Scientist: The target is a DUF4920 domain-containing protein from Flavobacteriales, from a family whose function is unknown; the chain shown may be one domain of it. The binder is a 76-residue minibinder.
Target sequence: MKLKIGILAMTMIALVACSTNTNEVETTEENVAEQIDLSQYENFGASFTADEYLTMQEMQEKYHALEVGDSVEVTFLSTVNSVCQKKGCWMKLDLGGEDELSFVRFKDYEFFVPKDAEGANAVVKGWAHKEEISVEELRHYAKDAGKSDEEIDAITEPKTEYTFLAEGVFLKKNEDAE
Starting binder sequence: NRKRREYRRRLRQLSGEERERILEEEARNFRRFMRIKREMEREGGLTEEDYRAFRMREEKINDVFSDEEKRRILAQ

Backbone model:
Amino acid sequence: MKLKIGILAMTMIALVACSTNTNEVETTEENVAEQIDLSQYENFGASFTADEYLTMQEMQEKYHALEVGDSVEVTFLSTVNSVCQKKGCWMKLDLGGEDELSFVRFKDYEFFVPKDAEGANAVVKGWAHKEEISVEELRHYAKDAGKSDEEIDAITEPKTEYTFLAEGVFLKKNEDAE
Amino acid sequence: NRKRREYRRRLRQLSGEERERILEEEARNFRRFMRIKREMEREGGLTEEDYRAFRMREEKINDVFSDEEKRRILAQ
């Protein structure tokens, strides 16, 4: 069925893929022109240029290569996974792996991001850190958040966290969310 | 730990004026942090992620200032 459309879709894909002059030109695709047009983005915190940046996957690899307790200054591209719903004072950025996230906070608490930024494209500049959160600290967080004794007692292993202290953020919301 | 020793070494290498400015900036940042935390507590309490975010900020401050150093700054 979709096979006629799949044939049409393959035919249309073939037509789109090869019927337009864009195929021979677009196959060159100028992928090396990887500059991000930040004029399409809303800036929070320090403004910066993204002349050099890591992709989401390159940032994941960067985090994997860090030693616990070490840090590195980078600029990277990602997608906003979630945002603090109270004041936007933290956000999580996708790292491309299975549920790997960068936990982002903002330098000196001087700026935040919009609470509705989930799904936005993000470019951030700042300091990536690799940290270990001890069982004692995890239990303390859970207690402060009002978790039950059973939930707290279930915390038995430390957690490695990828964190980021952002000096500047650019966000562009996804326009075809409808 | 290594970051605390590096921080102390850096502080000792600064002039008295530079050191005072860094400490004042850290105190100002700490006050802002605490204000934001209290405001969020009033807005319906903190989630576990909120507590982690504030603890991680405190830990980063503690990589620069220990809890004891912060108490000294606030006692001024």
What does the site look like?

Colleague: It is strongly charged, with some greasy and aromatic patches. Target loops carry basic K86 and K87 beside W90, and acidic D108 and E110 around Y109. Strands add K92, F103, R105, E131 and E161, and a helix offers Y141, D144 and A145. The binder covers this with its second and third helices and the loop between them. The structures and the binding outcomes are all computed, from predicted interface scores; nothing here has been measured.

Scientist: First step, two changes on helix 2: I36F, a larger ring, and E43A, which removes an acid. Is the I36F/E43A variant predicted to bind weaker than the parent sequence, or stronger?

Colleague: Weaker, by prediction, so the parent sequence stays. In the parent, I36 sits against the target's Y109 and F112, and E43 forms a salt bridge with K87. The variant has no reliable modelled pose, so its new contacts are unknown. Losing the acid that faces K87 may contribute, but the two changes can't be separated.

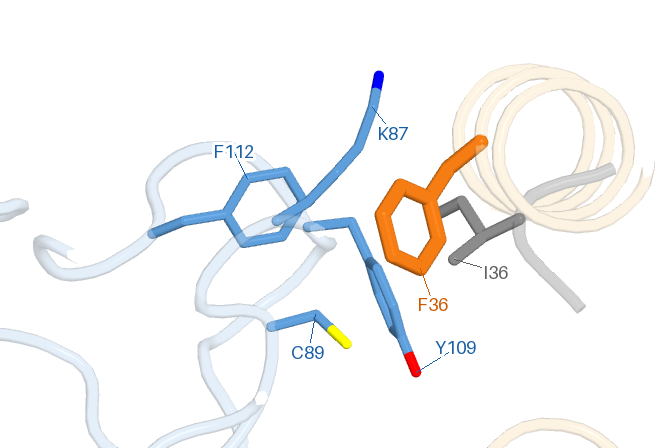
Close-up of I36F, with the old side chain gray, the new one orange and the target's K87, C89, Y109 and F112 blue. Here and below, any dashes link polar atoms that lie close in one sampled model; a bond that most other predictions lack is treated as absent in the text.

Scientist: Next, L46S in the loop and R57M on helix 3. Is this binder improved by L46S/R57M?

Colleague: It appears so, and the predicted gain is large; both changes carry forward. L46 made only slight contact with K86 and A145, and S46 still grazes K86. R57 lay against Y109, while M57 rests on D108. Elsewhere, G44 gains a backbone hydrogen bond to K86, and R52 reaches E161. Those gains may help, but the contacts don't show which change matters more.

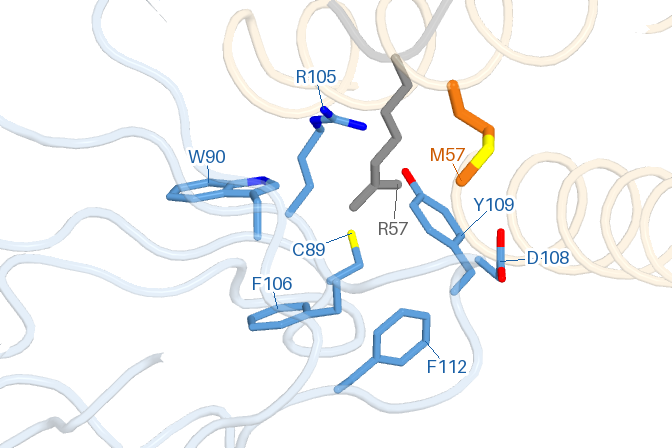
Close-up of R57M, with the target's W90, R105, D108, Y109 and F112 among the residues drawn.

Scientist: Now two changes on helix 3, facing the target's helix: Y51W and R55D. Characterise the binding outcome of Y51W/R55D.

Colleague: Improved predicted binding, and the pair becomes part of the parent sequence. Y51 touched D144 and A145, and its side chain hydrogen-bonded to the backbone of D144. W51 gives up that bond and lies against Y141 and D144. R55 had a salt bridge with E137; D55 loses it but keeps its hydrogen bond to Y141. S46 also gains a hydrogen bond to K86. On paper the exchange looks mixed, so the contacts don't fully explain the gain.

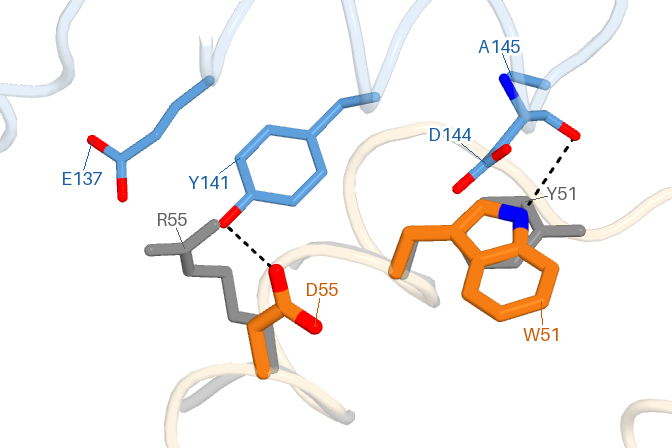
Close-up of Y51W and R55D, with the target's E137, Y141, D144 and A145.

Scientist: Back to helix 2: N29K puts a base near D108, and E39A removes an acid near K87. Is the N29K/E39A variant expected to bind stronger than the parent sequence, or weaker?

Colleague: Weaker, most likely, so neither change is kept. K29 does gain a salt bridge with D108, where N29 had only close contact. But E39 held K87 through a salt bridge, and A39 hardly reaches it. The likely reason is that the new charge pair doesn't make up for the lost one.

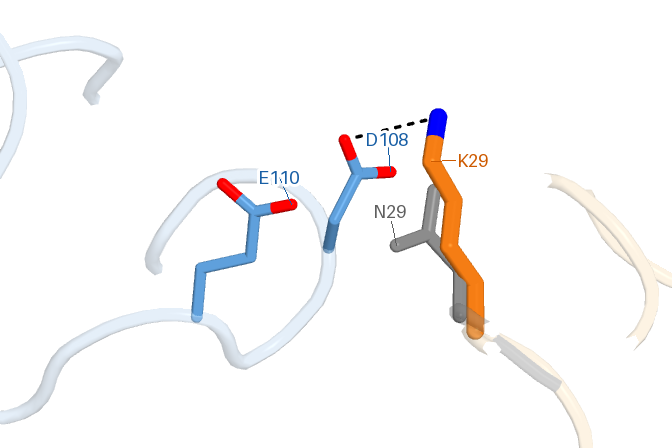
Close-up of N29K, with the target's D108 and E110.

Scientist: What about E43R on helix 2 with M56D on helix 3? Is the binder improved?

Colleague: It appears not; predicted binding worsens by a large margin, and the parent sequence stands. E43 lies along K86, and M56 sits among F103, R105 and T163. No dependable pose comes out for the variant. One plausible reason is that a charged aspartate is a poor replacement for methionine beside F103, though E43R could share the blame.

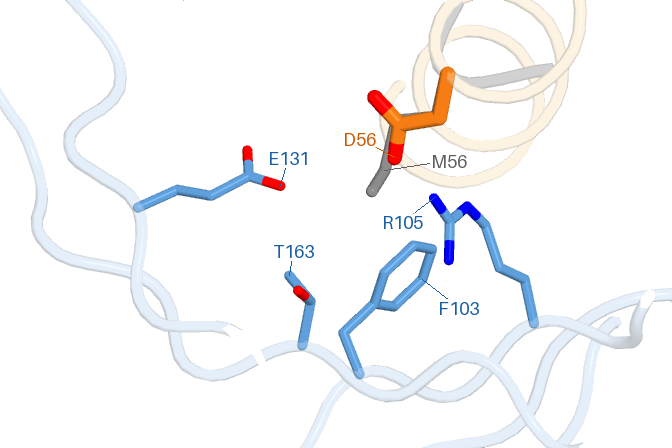
Close-up of M56D, with the target's F103, R105, E131 and T163.

Scientist: Two neighbours on helix 3, then: D50I, acid to greasy, and W51K, aromatic to base. Characterise the binding outcome of D50I/W51K.

Colleague: Impaired, according to the predictions, and both changes are dropped. D50 has a salt bridge with K86 and a hydrogen bond to W90; I50 merely touches C84 and K86. K51 pairs with D144 but leaves Y141. E43 picks up a salt bridge with K86, yet S46 and the backbone of M40 lose their hydrogen bonds to that lysine. Isoleucine can't supply the charge that K86 seems to favor, which may be the main cost.

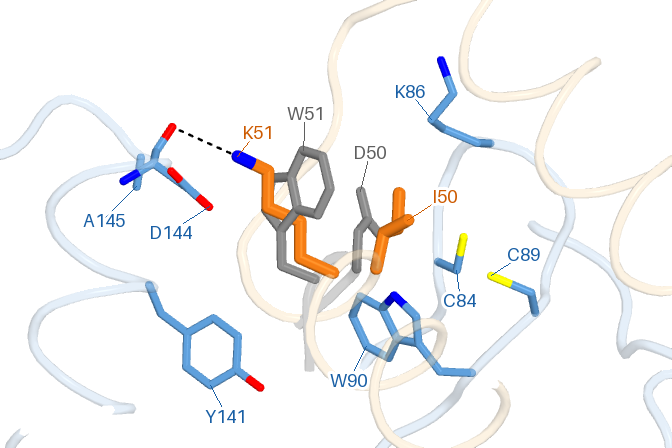
Close-up of D50I and W51K, with the target's C84, K86, W90, Y141 and D144 among the residues drawn.

Scientist: E48M and A53V both add greasy bulk on helix 3. Is the E48M/A53V variant expected to bind weaker than the parent sequence, or stronger?

Colleague: Probably neither; the two are predicted to be roughly equal, so the parent sequence is unchanged. M48 keeps E48's contacts with Y141 and A142 and adds K147. V53 keeps F103 and R105 and adds W90 and Y109. Meanwhile M56 loses touch with T163. The extra contact apparently buys little.

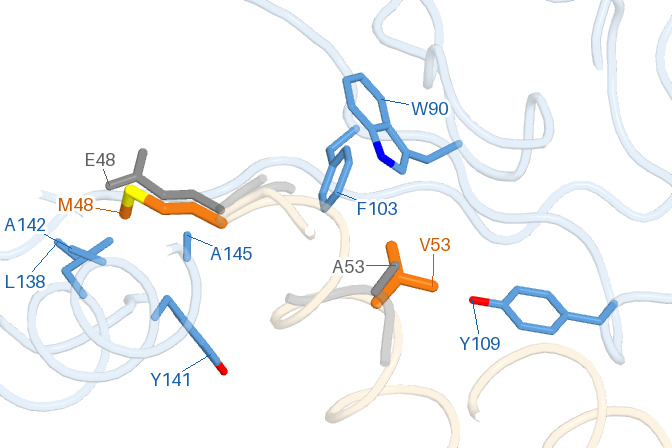
Close-up of A53V and E48M, with the target's W90, F103, Y109, Y141 and A142 among the residues drawn.

Scientist: The same two positions, with larger side chains: E48Y and A53L. Is the binder improved by E48Y/A53L?

Colleague: It appears not; predicted binding hardly moves, and the parent sequence stays. Y48 touches L138, Y141 and E161, with a hydrogen bond to E161. L53 meets C89 and R105 but leaves F103. M56 again loses T163, and K60 loses its salt bridge with D108. The new contacts may simply be offset by the lost ones.

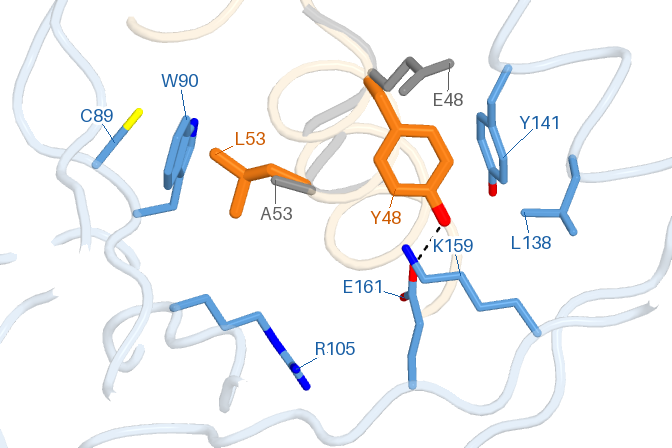
Close-up of E48Y and A53L, with the target's C89, R105, L138, Y141 and E161 among the residues drawn.

Scientist: Now E49R, acid to base, and R52N, base to a short neutral side chain, both on helix 3. Characterise the binding outcome of E49R/R52N.

Colleague: Severely impaired predicted binding; the parent sequence is kept. E49 has a salt bridge with K92 and touches W90 and F103. R52 has salt bridges with E131 and E161 and also lies against F103, I133 and Y141. The variant's pose can't be trusted, so its contacts are unknown. The pair takes away charges that match the target's on both sides, a likely reason for the size of the drop.

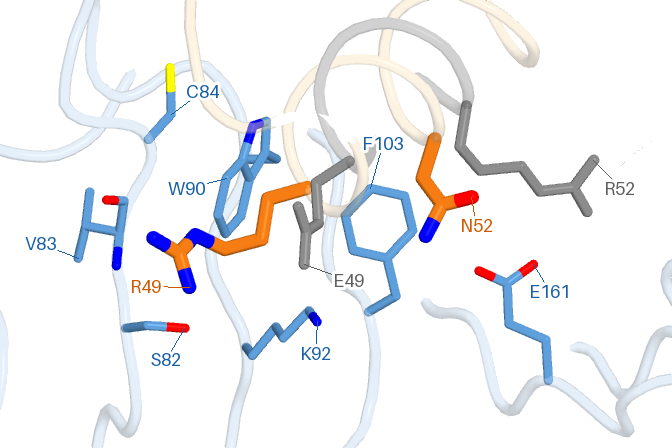
Close-up of R52N and E49R, the variant laid onto the earlier design's pose, with the target's W90, K92, F103 and E161 among the residues drawn.

Scientist: A gentler pair on helix 3: D50E keeps the charge, and D55Q removes one. Is the D50E/D55Q variant predicted to bind stronger than the parent sequence, or weaker?

Colleague: Weaker, by prediction, and the changes aren't carried on. E50 keeps the salt bridge with K86 but loses the hydrogen bond to W90. Q55 still touches Y141 without the hydrogen bond D55 made. Those two lost bonds fit the result, though their shares can't be told apart.

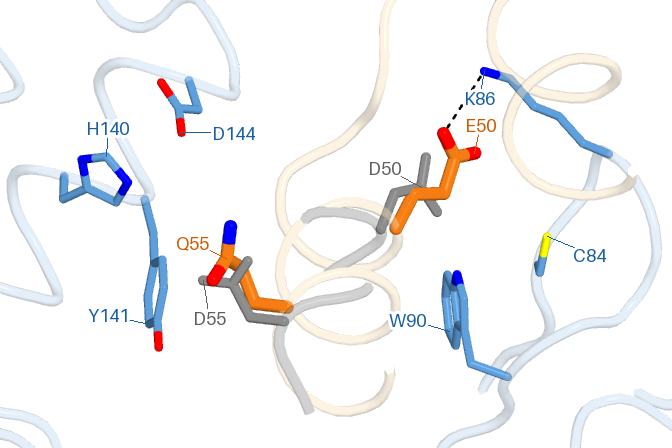
Close-up of D50E and D55Q, with the target's K86, W90, Y141 and D144 among the residues drawn.

Scientist: D50E again, this time with M56A, which trims a greasy side chain. Is that an improvement?

Colleague: It appears not; binding is predicted to worsen, and the parent sequence remains. E50 again holds K86 and loses W90. A56 keeps R105 but no longer reaches F103 or T163. Less greasy surface at 56 may add to the loss, but neither change is tested alone.

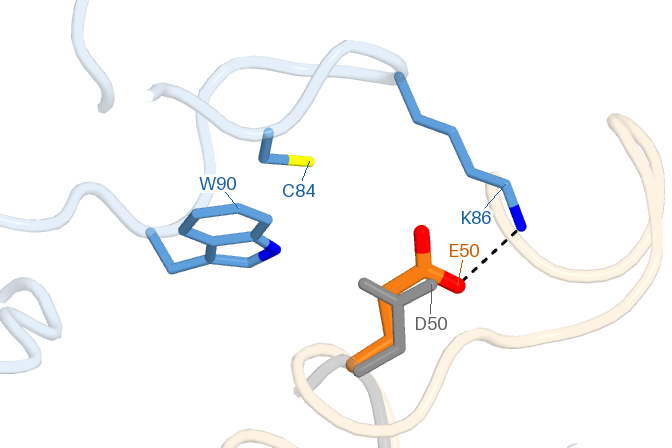
Close-up of D50E, with the target's C84, K86 and W90.

Scientist: Then N29D on helix 2, and R52Q on helix 3. Characterise the binding outcome of N29D/R52Q.

Colleague: Impaired predicted binding, so the parent sequence holds. D29 brings a negative charge close to D108 and E110. Q52 still touches F103 and Y141 and hydrogen-bonds to E161, but R52's salt bridges with E131 and E161 are gone. E48 gains one with K147, while D50 loses K86 and K60 loses D108. Both changes make the charge match with the target's acids worse, which probably explains the loss.

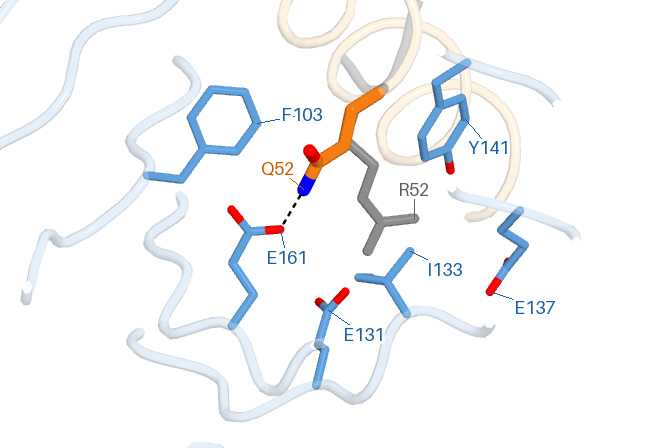
Close-up of R52Q, with the target's F103, E131, I133, Y141 and E161 among the residues drawn.

Scientist: E25N on helix 2 and E49I on helix 3 each remove an acid. Is the E25N/E49I variant predicted to bind weaker than the parent sequence, or stronger?

Colleague: Much weaker, most likely; neither change is kept. E25 sits near E110, a like charge, so replacing it might have looked harmless. E49 holds K92 by a salt bridge and touches W90 and F103. No trustworthy pose is predicted. Isoleucine can't pair with K92, which may be the larger problem, but the pairing of changes leaves that open.

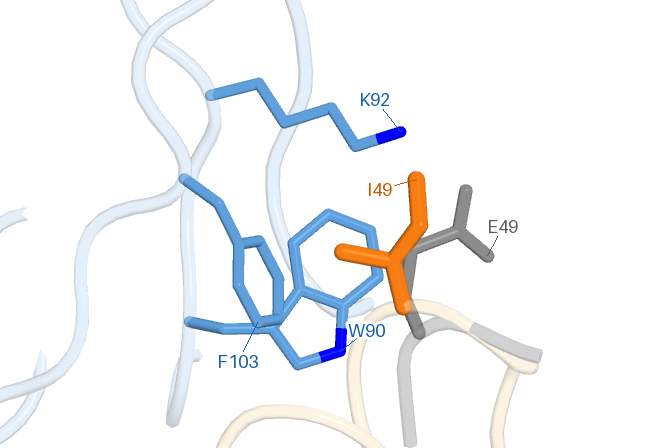
Close-up of E49I, the variant laid onto the earlier design's pose, with the target's W90, K92 and F103.

Scientist: E25H on helix 2 with M57L on helix 3: is the binder improved?

Colleague: It appears not; predicted binding falls a long way, and the parent sequence stays. H25 gains a hydrogen bond to D108. L57 keeps Y109 but leaves D108. M40 loses its backbone hydrogen bond to K86 and its contacts with K87 and C89, while E43 gains a salt bridge with K87. The contacts don't account for so large a drop.

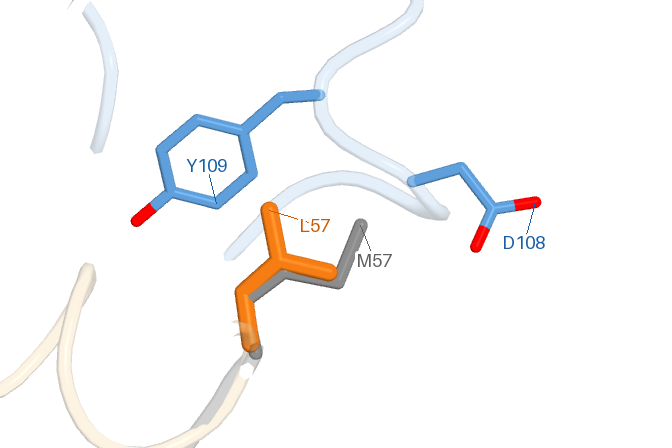
Close-up of M57L, with the target's D108 and Y109.

Scientist: E39K reverses a charge on helix 2, and D55E lengthens an acid on helix 3. Characterise the binding outcome of E39K/D55E.

Colleague: Strongly impaired, the predictions say, and the parent sequence is retained. E39 forms a salt bridge with K87, and D55 hydrogen-bonds to Y141. The variant's pose is too uncertain to read. A lysine at 39 would probably repel K87, but any cost of D55E is hidden within the pair.

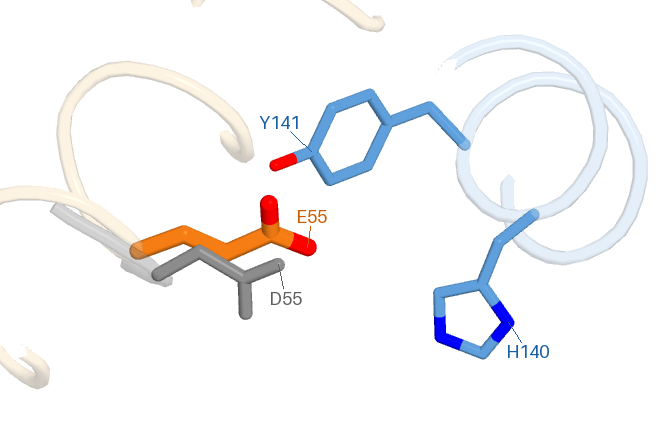
Close-up of D55E, the variant laid onto the earlier design's pose, with the target's H140 and Y141.

Scientist: Two aromatic swaps on helix 3: W51Y and F54W. Is the W51Y/F54W variant expected to bind stronger than the parent sequence, or weaker?

Colleague: Stronger, by prediction, and both changes carry forward. Y51 keeps Y141 and D144, adds A145, and hydrogen-bonds through its side chain to the backbone of D144. W54, like F54, only skims Y109. M56 loses F103, and D55 now sits near E137, a like charge. The polar group on tyrosine may help at 51; the contacts say little about 54.

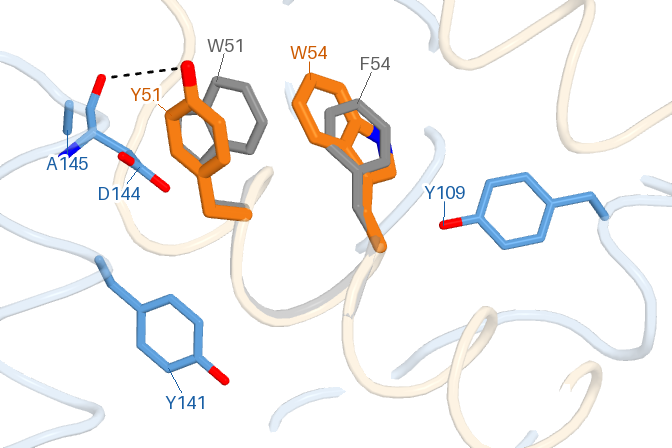
Close-up of W51Y and F54W, with the target's Y109, Y141, D144 and A145.

Scientist: And R32H on helix 2 with D55I on helix 3? Is the new parent sequence improved?

Colleague: It appears not; predicted binding worsens, and the changes are dropped. R32 has a salt bridge with E110 and hydrogen bonds from its side chain to the backbone of D108 and Y109. H32 keeps only the bond to Y109, along with contact there. I55 has no lasting contact, where D55 had a hydrogen bond to Y141. Lost polar contacts at both positions are a likely cause.

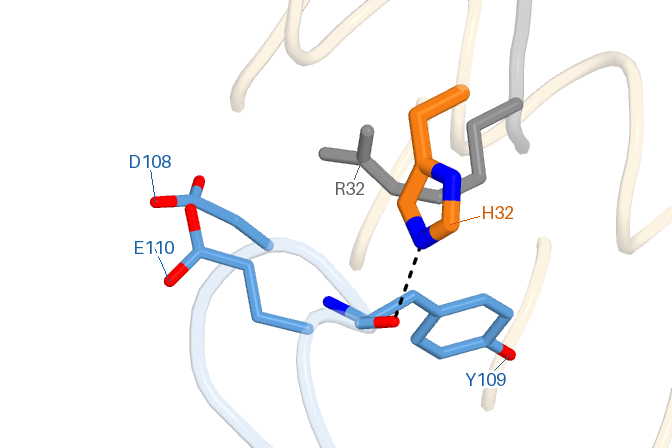
Close-up of R32H, with the target's D108, Y109 and E110.

Scientist: So which sequence comes out on top, and how does it differ from the start?

Colleague: The W51Y/F54W variant, predicted to bind far better than the starting design. It differs by L46S, F54W, R55D and R57M; position 51 has returned to tyrosine.
Final binder sequence: NRKRREYRRRLRQLSGEERERILEEEARNFRRFMRIKREMEREGGSTEEDYRAWDMMEEKINDVFSDEEKRRILAQ

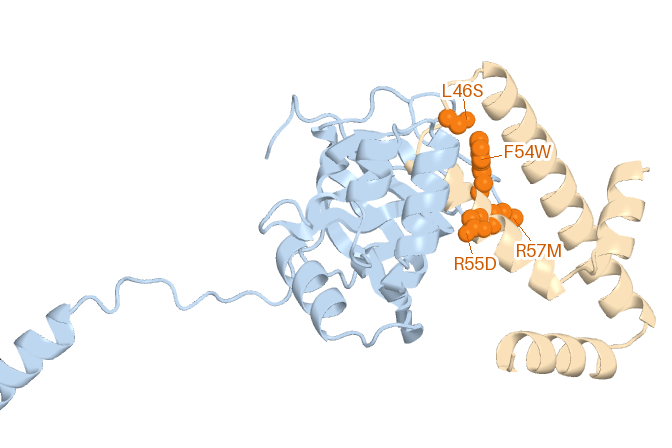
The whole final complex, target pale blue and binder pale orange, with the side chains that differ from the start as orange spheres.

Scientist: What does this target want from a binder?

Colleague: Above all, the predictions favor matched charge. Acids suit the basic side: E39 toward K87, D50 toward K86 and W90, and E49 toward K92. Arginines suit the acidic side: R52 toward E131 and E161, and R32 toward E110. Every replacement tried at these positions came in a losing pair, even D50E, which kept its charge.

Scientist: And the less charged positions?

Colleague: At 51, an aromatic side chain is favored against Y141 and D144; tyrosine and tryptophan both appear in winning pairs, lysine in a losing one. At 55, aspartate is favored beside Y141, since glutamine, glutamate and isoleucine all came in losing pairs. Methionine looks best at 56, near R105 and T163, and at 57, near Y109. Positions 48 and 53 seem tolerant, so added bulk there promises little.

Scientist: What should a designer avoid?

Colleague: Like charges facing K87 or D108, and the loss of an acid near K86 or K92. Position 25 deserves care too: both replacements of E25 came in badly losing pairs, for reasons the contacts don't show. Since every step joined two changes, these are leanings for single positions, not proofs.